The starting design is an 80-residue minibinder that lays two helices against ribosome-binding factor A from Ureaplasma urealyticum serovar 10. Nothing here comes from an experiment: the structures and all effects on binding are a model's predictions.

Target: MANEVRVARLESLIKDVINNALANEINDKIAKLARVTAVRLSNDLSVAKIFLDAHKRESMPKVLENVNKVSGLLRSKLAAEWTSYKVPELRFVIDETIDYANHIDELFKKIKQQEN

Starting binder: SPEREARIAELRRDLAVVKKPIIGTRRKIRELKRERAEARRNGDRRGAWQAQQELREARSLLAYILLVQALLRRQLARAQ

Here is the predicted structure of the unmutated complex.
């Protein structure tokens, strides 16, 4: 089992490599809007879940779509710096903390309307 | 009664809605703590300051979500 220090170092490496590639090494204007906010590597190191946000929240579905189109290139950039046996599969997801306040605001309004 | 059962079901659905925001916001807080610690170790004062500001915002959001959860739990207790 990989220890927590090694996993954290690998997650940090993935975050740095993918952020740099998005900023400096790809041509897709929409994918370049993405920022990696977190990486979670599976216990067996086979899958990296990569959380994305962007300046404009409403852009996120299109941003995610375009990041997925360049995911092979991003994995290739990671492979160039990867030191373990197998490069993880990259799974890009929207960092939903952007939207949580809106969803909770709607529930709060519902509660207050029911009080009246 | 059917009316009471429908209200309890609605409240349980609303309580289920807050689960992911709680888990996700706690995850965000853990990641920001890691980023702040890493920035401090590397002498990256701007990075540490930025992580601290984001951490304060994430903790505020968590507190708000937990308040809404508590209000929903109170309503569920009344309905039962």
């Amino acid at each position: 089992m990989a220890n927590e220090v090694r996993v954290a170092r690998l997650e940090s490496l993935i975050k740095d490599v993918i952020n740099n590639a998005l900023a400096n090494e790809i041509n897709d204007k929409i994918a370049k809007l993405a920022r990696v906010t977190a990486v979670r590597l599976s216990n067996d190191l086979s899958v990296a879940k990569i959380f994305l946000d962007a300046h404009k929240r409403e852009s996120m579905p299109k941003v995610l779509e375009n990041v997925n189109k360049v995911s092979g290139l991003l994995r290739s950039k990671l492979a160039a710096e990867w030191t373990s046996y197998k490069v993880p599969e990259l799974r890009f997801v929207i960092d939903e903390t952007i939207d949580y306040a809106n969803h909770i605001d709607e529930l709060f309004k519902k509660i207050k309307q029911q009080e009246n | 009664s059917p009316e009471r059962e429908a209200r309890i079901a609605e409240l349980r659905r609303d309580l289920a809605v807050v689960k992911k925001p709680i888990i996700g916001t706690r995850r965000k807080i853990r990641e920001l703590k890691r980023e702040r610690a890493e920035a401090r170790r590397n002498g990256d004062r701007r990075g540490a300051w930025q992580a601290q500001q984001e951490l304060r915002e994430a903790r505020s959001l968590l507190a708000y979500i937990l308040l809404v959860q508590a209000l929903l739990r109170r309503q569920l207790a009344r309905a039962q």

Both binder helices lean on a helix near the target's C-terminus, covering a hydrophobic strip of Tyr100, Ala101, Ile104, Leu107, Phe108 and Ile111. The binder's first helix also forms salt bridges with the target's Glu11, Lys15, Asp95 and Lys110. Mutations are always in the binder, and residues numbered above 80 always belong to the target.

The first variant carries P21Y, G24A, K28Q and L32A. In the starting binder, Pro21 rests on Tyr100, Gly24 grazes Thr97 and Tyr100, Lys28 pairs with Asp95, and Leu32 has no lasting contact. The variant scores about level with the start, which remains the incumbent, the best design so far. In a shifted pose, Tyr21 reaches Tyr100, His103 and Ile104, Ala24 meets Tyr100, and Gln28 hydrogen-bonds to Thr97. Lost salt bridges to the target's Asp95 and Lys15 may cancel the added packing.

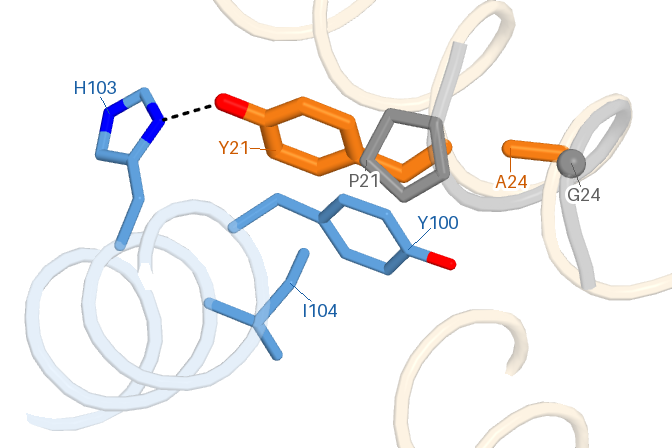
P21Y and G24A near Tyr100, His103 and Ile104, with the old binder overlaid on the new pose, old side chains gray, new ones orange and target residues blue. In every panel, a dashed line is a polar contact in that particular model; the text goes by what most predictions agree on, which may be fewer bonds.

Next come V17H, P21Y, G24V and E31Y. Pro21 and Gly24 sit as before, Val17 touches Leu107, and Glu31 contacts the target's Lys15 and Ala38. The calculation favors this variant, and it becomes the incumbent. His17 meets His103, Val24 covers Tyr100, and Tyr21 again spreads over Tyr100, His103 and Ile104, hydrogen-bonding to the histidine. Tyr31 lies against the target's Glu11, Ala38 and Val39 and bonds to the Val39 backbone. Anchoring both a strand and a helix plausibly helps, though no mutation is tested alone.

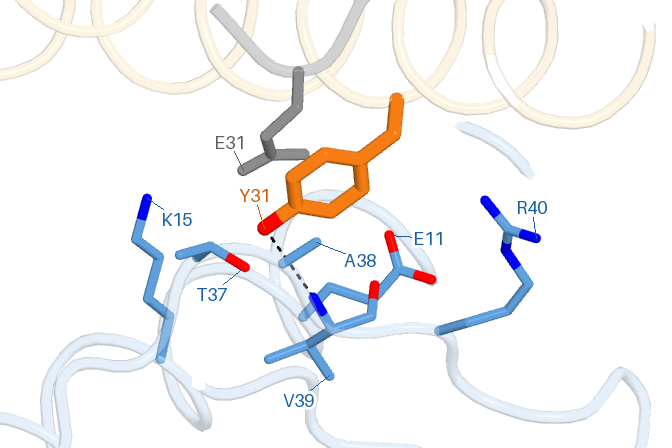
E31Y beside the target's Glu11, Lys15, Ala38 and Val39.

On that background, the third variant adds T25M, A58V and Y64F. Thr25 hydrogen-bonds to Tyr100, Ala58 has no steady partner, and Tyr64 lies on Ile104, Asp105 and Phe108, bonding to the aspartate. The result is a predicted gain, and all three are kept. Met25 packs against Thr97 and Tyr100, Phe64 retains the ring's contacts, and Val58 stays uninvolved. Nonpolar packing may be worth more here than surface hydrogen bonds, which must compete with water.

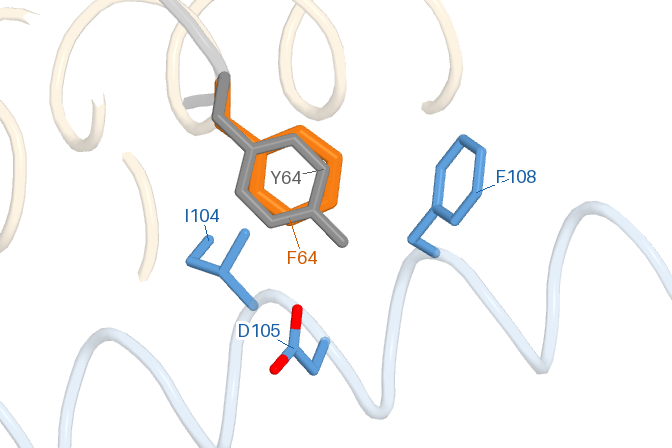
Y64F against Ile104, Asp105 and Phe108.

Y21H, V24G and Y31E alter the ring on Tyr100, His103 and Ile104, the valine on Tyr100, and the tyrosine on the target's strand. This variant scores far below the incumbent. The pose moves; His21 still bonds to His103 but misses Ile104, Gly24 hardly reaches Tyr100, and Glu31 finds no stable partner. Weakening both anchors together is the likely cost.

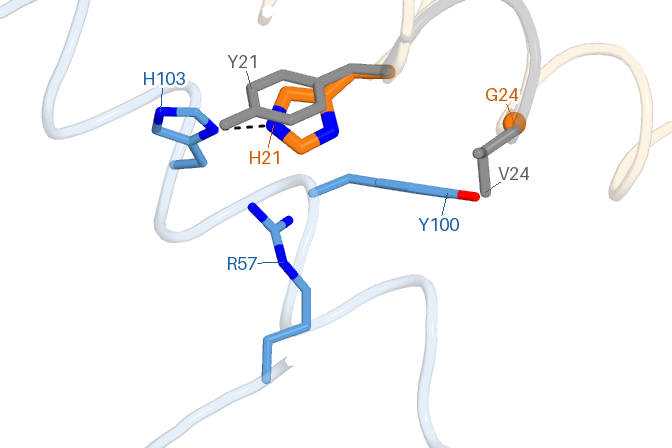
Y21H and V24G near Tyr100 and His103, with the old binder overlaid on the new pose.

The fifth variant combines D14N, L61Y and Q75M. Asp14 touches Leu107 and pairs with Lys110, Leu61 touches Ala101, and Gln75 lies on Ile111 while bonding to Gln114. The set is predicted to be very damaging. Each new residue keeps its packing partner, and Tyr61 adds a bond to the Ala101 backbone. However, the salt bridges to Lys110 and hydrogen bonds to Gln114 vanish, suggesting that these polar links matter.

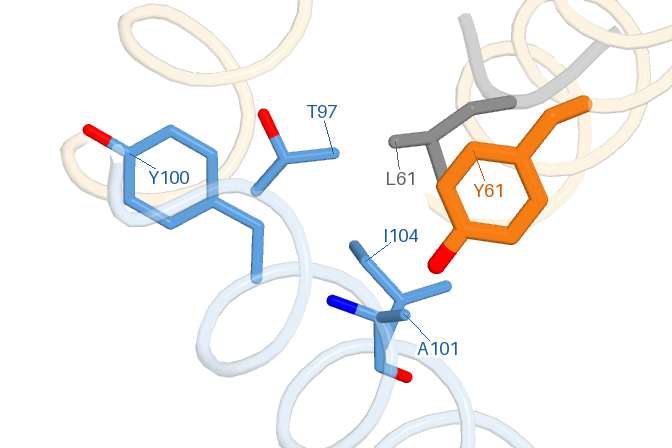
L61Y among Thr97, Tyr100, Ala101 and Ile104.

Q52E, E54Q, E57Q and I65F follow. Of the old residues, only Ile65 steadily touches the target, at Ile104. By the model, this variant is more likely to bind, and it takes over as incumbent. Phe65 spans Tyr100, Ala101 and Ile104, while the binder's Val18 regains Ile104 and its Leu61 leaves Ala101. Fuller coverage of the hydrophobic strip is a reasonable explanation, although the three charge changes could contribute without touching the target.

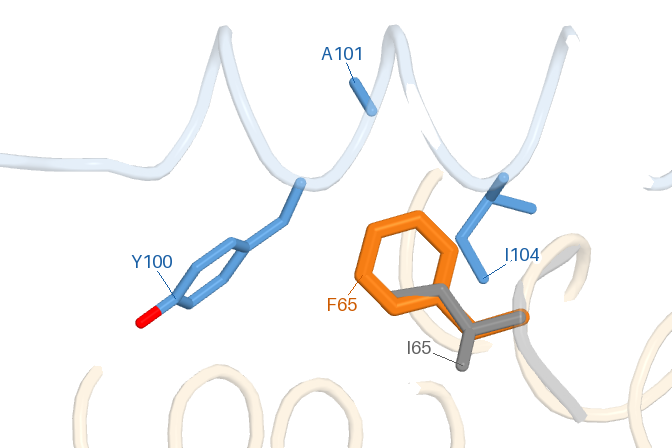
I65F beside Tyr100, Ala101 and Ile104.

The seventh variant brings M25F, E35I, L67I and L72F. Met25 rests on Thr97, Glu35 pairs with the target's Lys15, Leu67 brushes Phe108, and Leu72 touches Ile111. It is strongly disfavored by the calculation, which cannot place the binder reliably. Crowding by the rings or loss of the salt bridge is possible, but there are no dependable contacts to check.

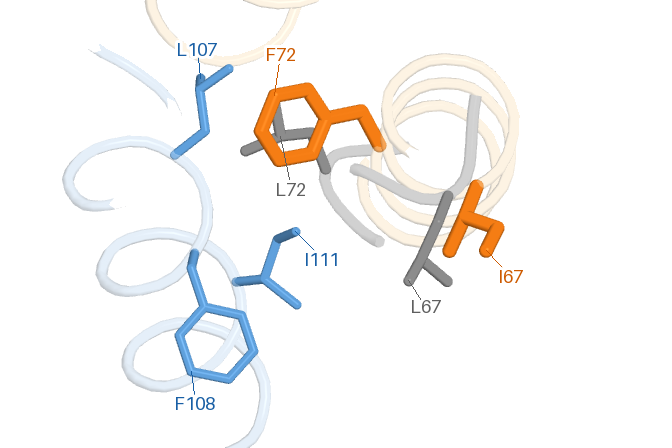
L72F and L67I near Leu107, Phe108 and Ile111.

E10Q, Y21V, M25F and L71F replace the glutamate paired with Lys110, the tyrosine bonded to His103, the methionine on Thr97, and the leucine on Phe108 and Ile111. A large predicted loss follows, with no trustworthy pose. Valine is probably too short to do Tyr21's work. Phe25 is also suspect, since the previous variant shares it.

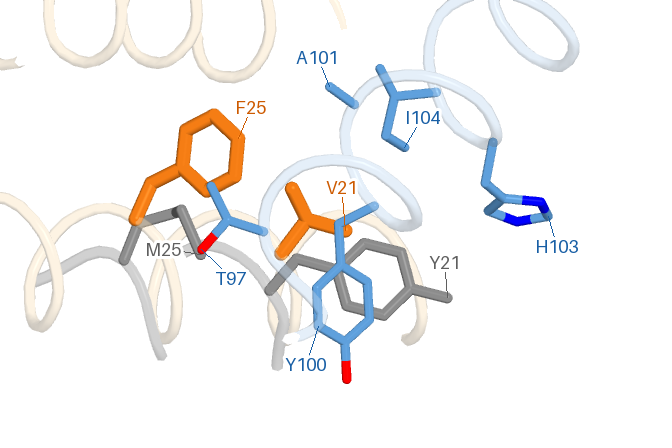
Y21V and M25F near Thr97, Tyr100, His103 and Ile104.

Next are V18L, Y31H, R41L and L72Y. Val18 touches Ile104 and Leu72 touches Ile111, while Tyr31 sits on the target's strand and Arg41 on the target's Val5. The model finds this variant much less likely to bind. Leu18 and Tyr72 both gain Leu107, but His31 keeps only the target's Ala38, and Leu41 just skims the target's Arg9. Extra contact on the strip apparently cannot offset losses elsewhere.

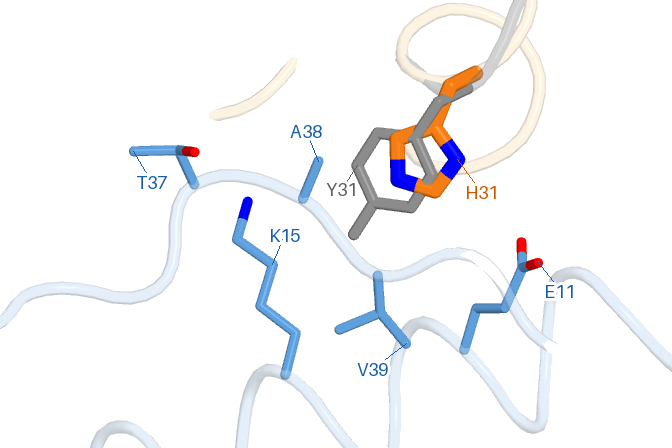
Y31H beside the target's Glu11, Ala38 and Val39.

The tenth variant has E10W, M25H, Y31W and F65I. Glu10 pairs with Lys110, Met25 touches Thr97, Tyr31 covers the target's Glu11, Ala38 and Val39, and Phe65 spans Tyr100, Ala101 and Ile104. It scores far below the incumbent. Trp10 finds no partner, and Ile65 reaches only Ile104. His25 adds Tyr100, and Trp31 trades the target's Glu11 for its Lys15. The lost salt bridge and smaller residue at 65 may outweigh whatever these rings supply.

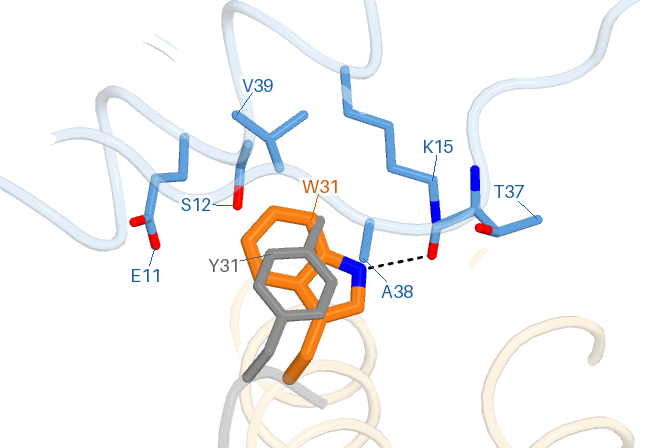
Y31W among the target's Glu11, Lys15, Ala38 and Val39.

H17L, R27Q and L71W act on the histidine against His103, an arginine close to the target's like-charged Arg40, and the leucine on Phe108 and Ile111. Together they are predicted to be highly damaging, and the binder's placement becomes uncertain. Removing a repulsion should in principle help, so tryptophan's bulk or the missing histidine may be responsible.

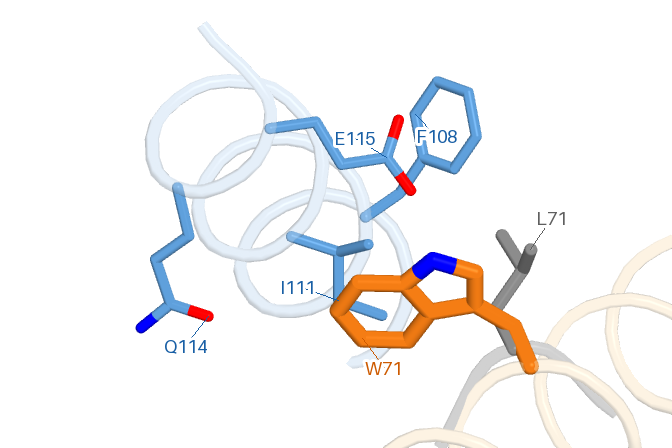
L71W near Phe108, Ile111 and Gln114, with the variant overlaid on the incumbent's pose.

Another variant joins R34Y, F64V, F65I and L67F. Arg34 touches the target's Ala8 and pairs with its Glu11, Phe64 and Phe65 both cover Ile104 and its neighbors, and Leu67 grazes Phe108. The predicted loss is large. Tyr34 lies along the target's Ala8, Arg9 and Ser12, and Phe67 meets Phe108, but Val64 nearly loses contact and Ile65 keeps only Ile104. Shrinking both central rings and removing the salt bridge probably costs more than the new rings return.

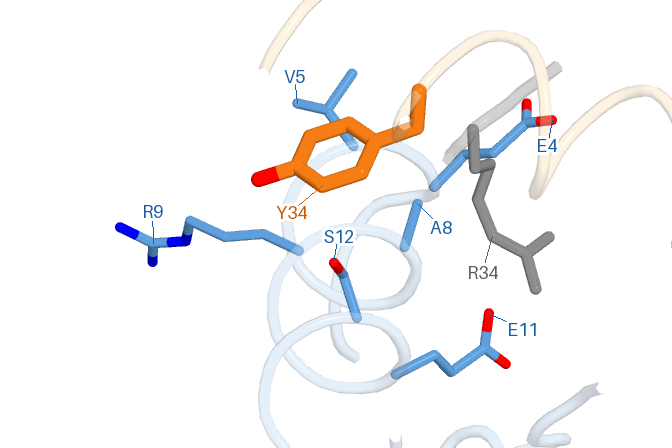
R34Y near the target's Ala8, Arg9, Glu11 and Ser12.

The thirteenth variant carries Y21T, K28Y, E38Y and F65E. Tyr21 and Phe65 share Tyr100 and Ile104, Lys28 links to Asp95 and Thr97, and Glu38 rests on the target's Ala8 and Arg9. The calculation heavily disfavors it and yields no reliable pose. Removing two rings from the hydrophobic strip and putting a charge there is a likely cause, because burying a carboxylate strips away its water.

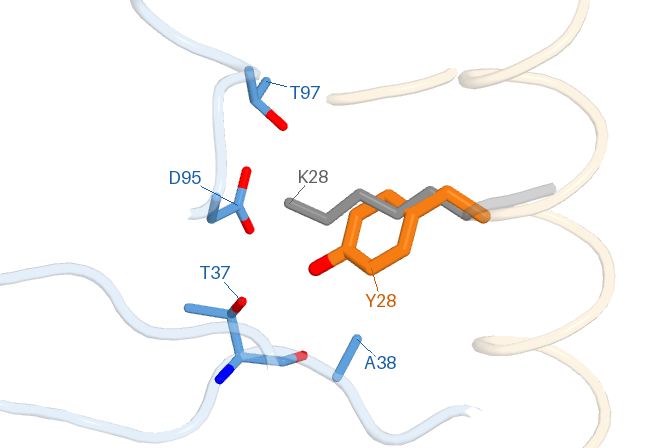
K28Y near Asp95 and Thr97, with the variant overlaid on the incumbent's pose.

E10Q, R41E, F65Y and L72K change the residues facing the target's Lys110, Val5, Ala101 patch and Ile111, respectively. Binding becomes far less likely, by the model, and no definite arrangement emerges. Lys72 would bring a charge to a nonpolar partner, and Tyr65's hydroxyl may fit poorly, but neither effect is isolated.

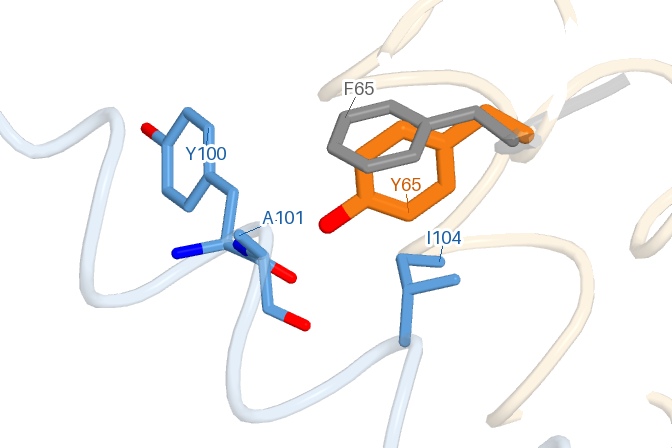
F65Y near Tyr100, Ala101 and Ile104, with the variant overlaid on the incumbent's pose.

Then come M25L, E38K and F65N. Met25 touches Thr97, Glu38 lies on the target's Ala8 and Arg9, and Phe65 covers Tyr100, Ala101 and Ile104. The variant scores a long way below the incumbent. Leu25 scarcely reaches Thr97, Asn65 keeps only Ile104, and Lys38 loses steady contact, perhaps repelled by the target's Arg9. Thinner packing at all three sites likely explains the drop.

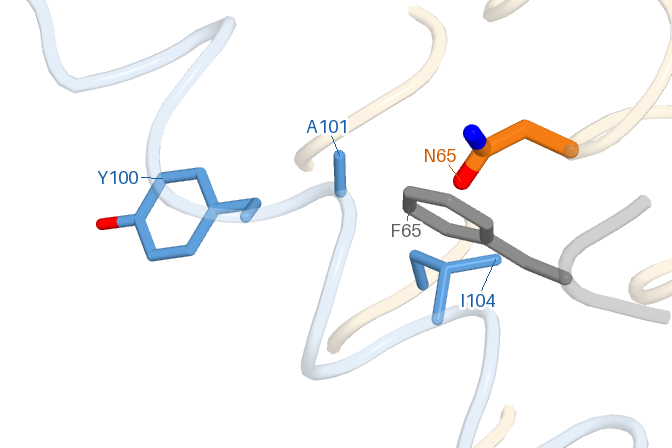
F65N beside Tyr100, Ala101 and Ile104.

Y21V, Y31L and R34N replace the tyrosine bonded to His103, the tyrosine on the target's strand, and the arginine paired with the target's Glu11. The combination is predicted to be severely damaging, leaving the pose unresolved. The shorter side chains presumably cannot maintain the first helix's anchors.

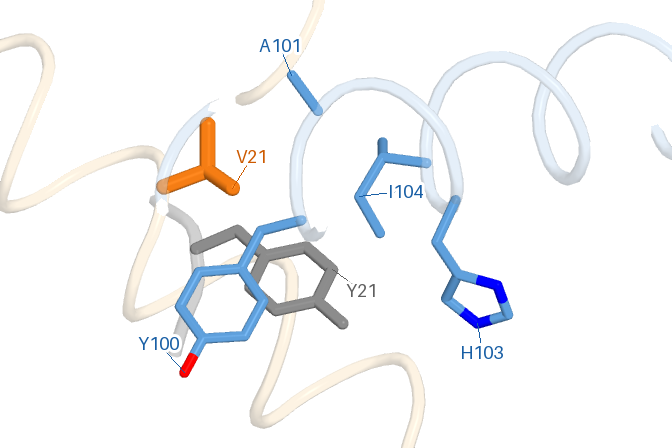
Y21V near Tyr100, His103 and Ile104.

The seventeenth variant introduces R7H, M25T, Y31E and F65I. Arg7 bonds to Gln114, Met25 touches Thr97, Tyr31 lies on the target's strand, and Phe65 covers the patch around Ala101. The outcome is a large predicted loss. Thr25 bonds to Tyr100 and Ile65 keeps Tyr100 and Ile104, but His7 and Glu31 only brush the target's Gln114 and Arg40, respectively. Three mutations restore starting residues, probably undoing part of each earlier gain.

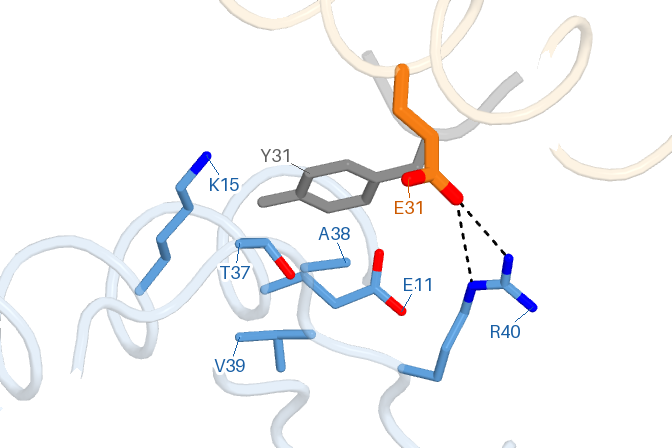
Y31E near the target's Glu11, Ala38, Val39 and Arg40.

The best design overall is the sixth variant, which scores far above the start and has a confidently predicted interface. It carries V17H, P21Y, G24V, T25M, E31Y, Q52E, E54Q, E57Q, A58V, Y64F and I65F.

Final binder: SPEREARIAELRRDLAHVKKYIIVMRRKIRYLKRERAEARRNGDRRGAWQAEQQLRQVRSLLAFFLLVQALLRRQLARAQ

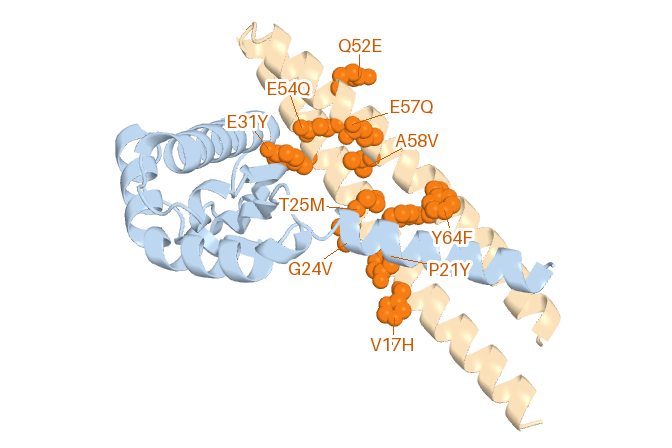
The final complex, with the target pale blue, the binder pale orange and side chains that differ from the start as orange spheres.

The predictions favor a binder that covers the target's hydrophobic strip with aromatic rings: tyrosine at 21 to pack and bond with His103, and phenylalanines at 64 and 65 around Ile104. The binder's Val18, Val24, Met25, Val68, Leu71 and Leu72 complete that surface with aliphatic side chains. A tyrosine at 31 provides a second anchor on the target's Ala38 and Val39. Around these, the favored design keeps complementary charges, with acids at 10, 14 and 35 facing target lysines and bases at 28 and 34 facing target carboxylates, plus hydrogen-bonding residues at 7 and 75 for Gln114.

Because mutations always come in groups, each positional preference is an inference. With that caution, the predictions argue against shrinking the rings at 21, 31, 64 or 65, putting polar groups at 65, placing rings at 25, 71 or 72, and giving up salt bridges. Bulk alone is not rewarded, since variants with tryptophan at 31 or extra rings at the margins also score far below the incumbent.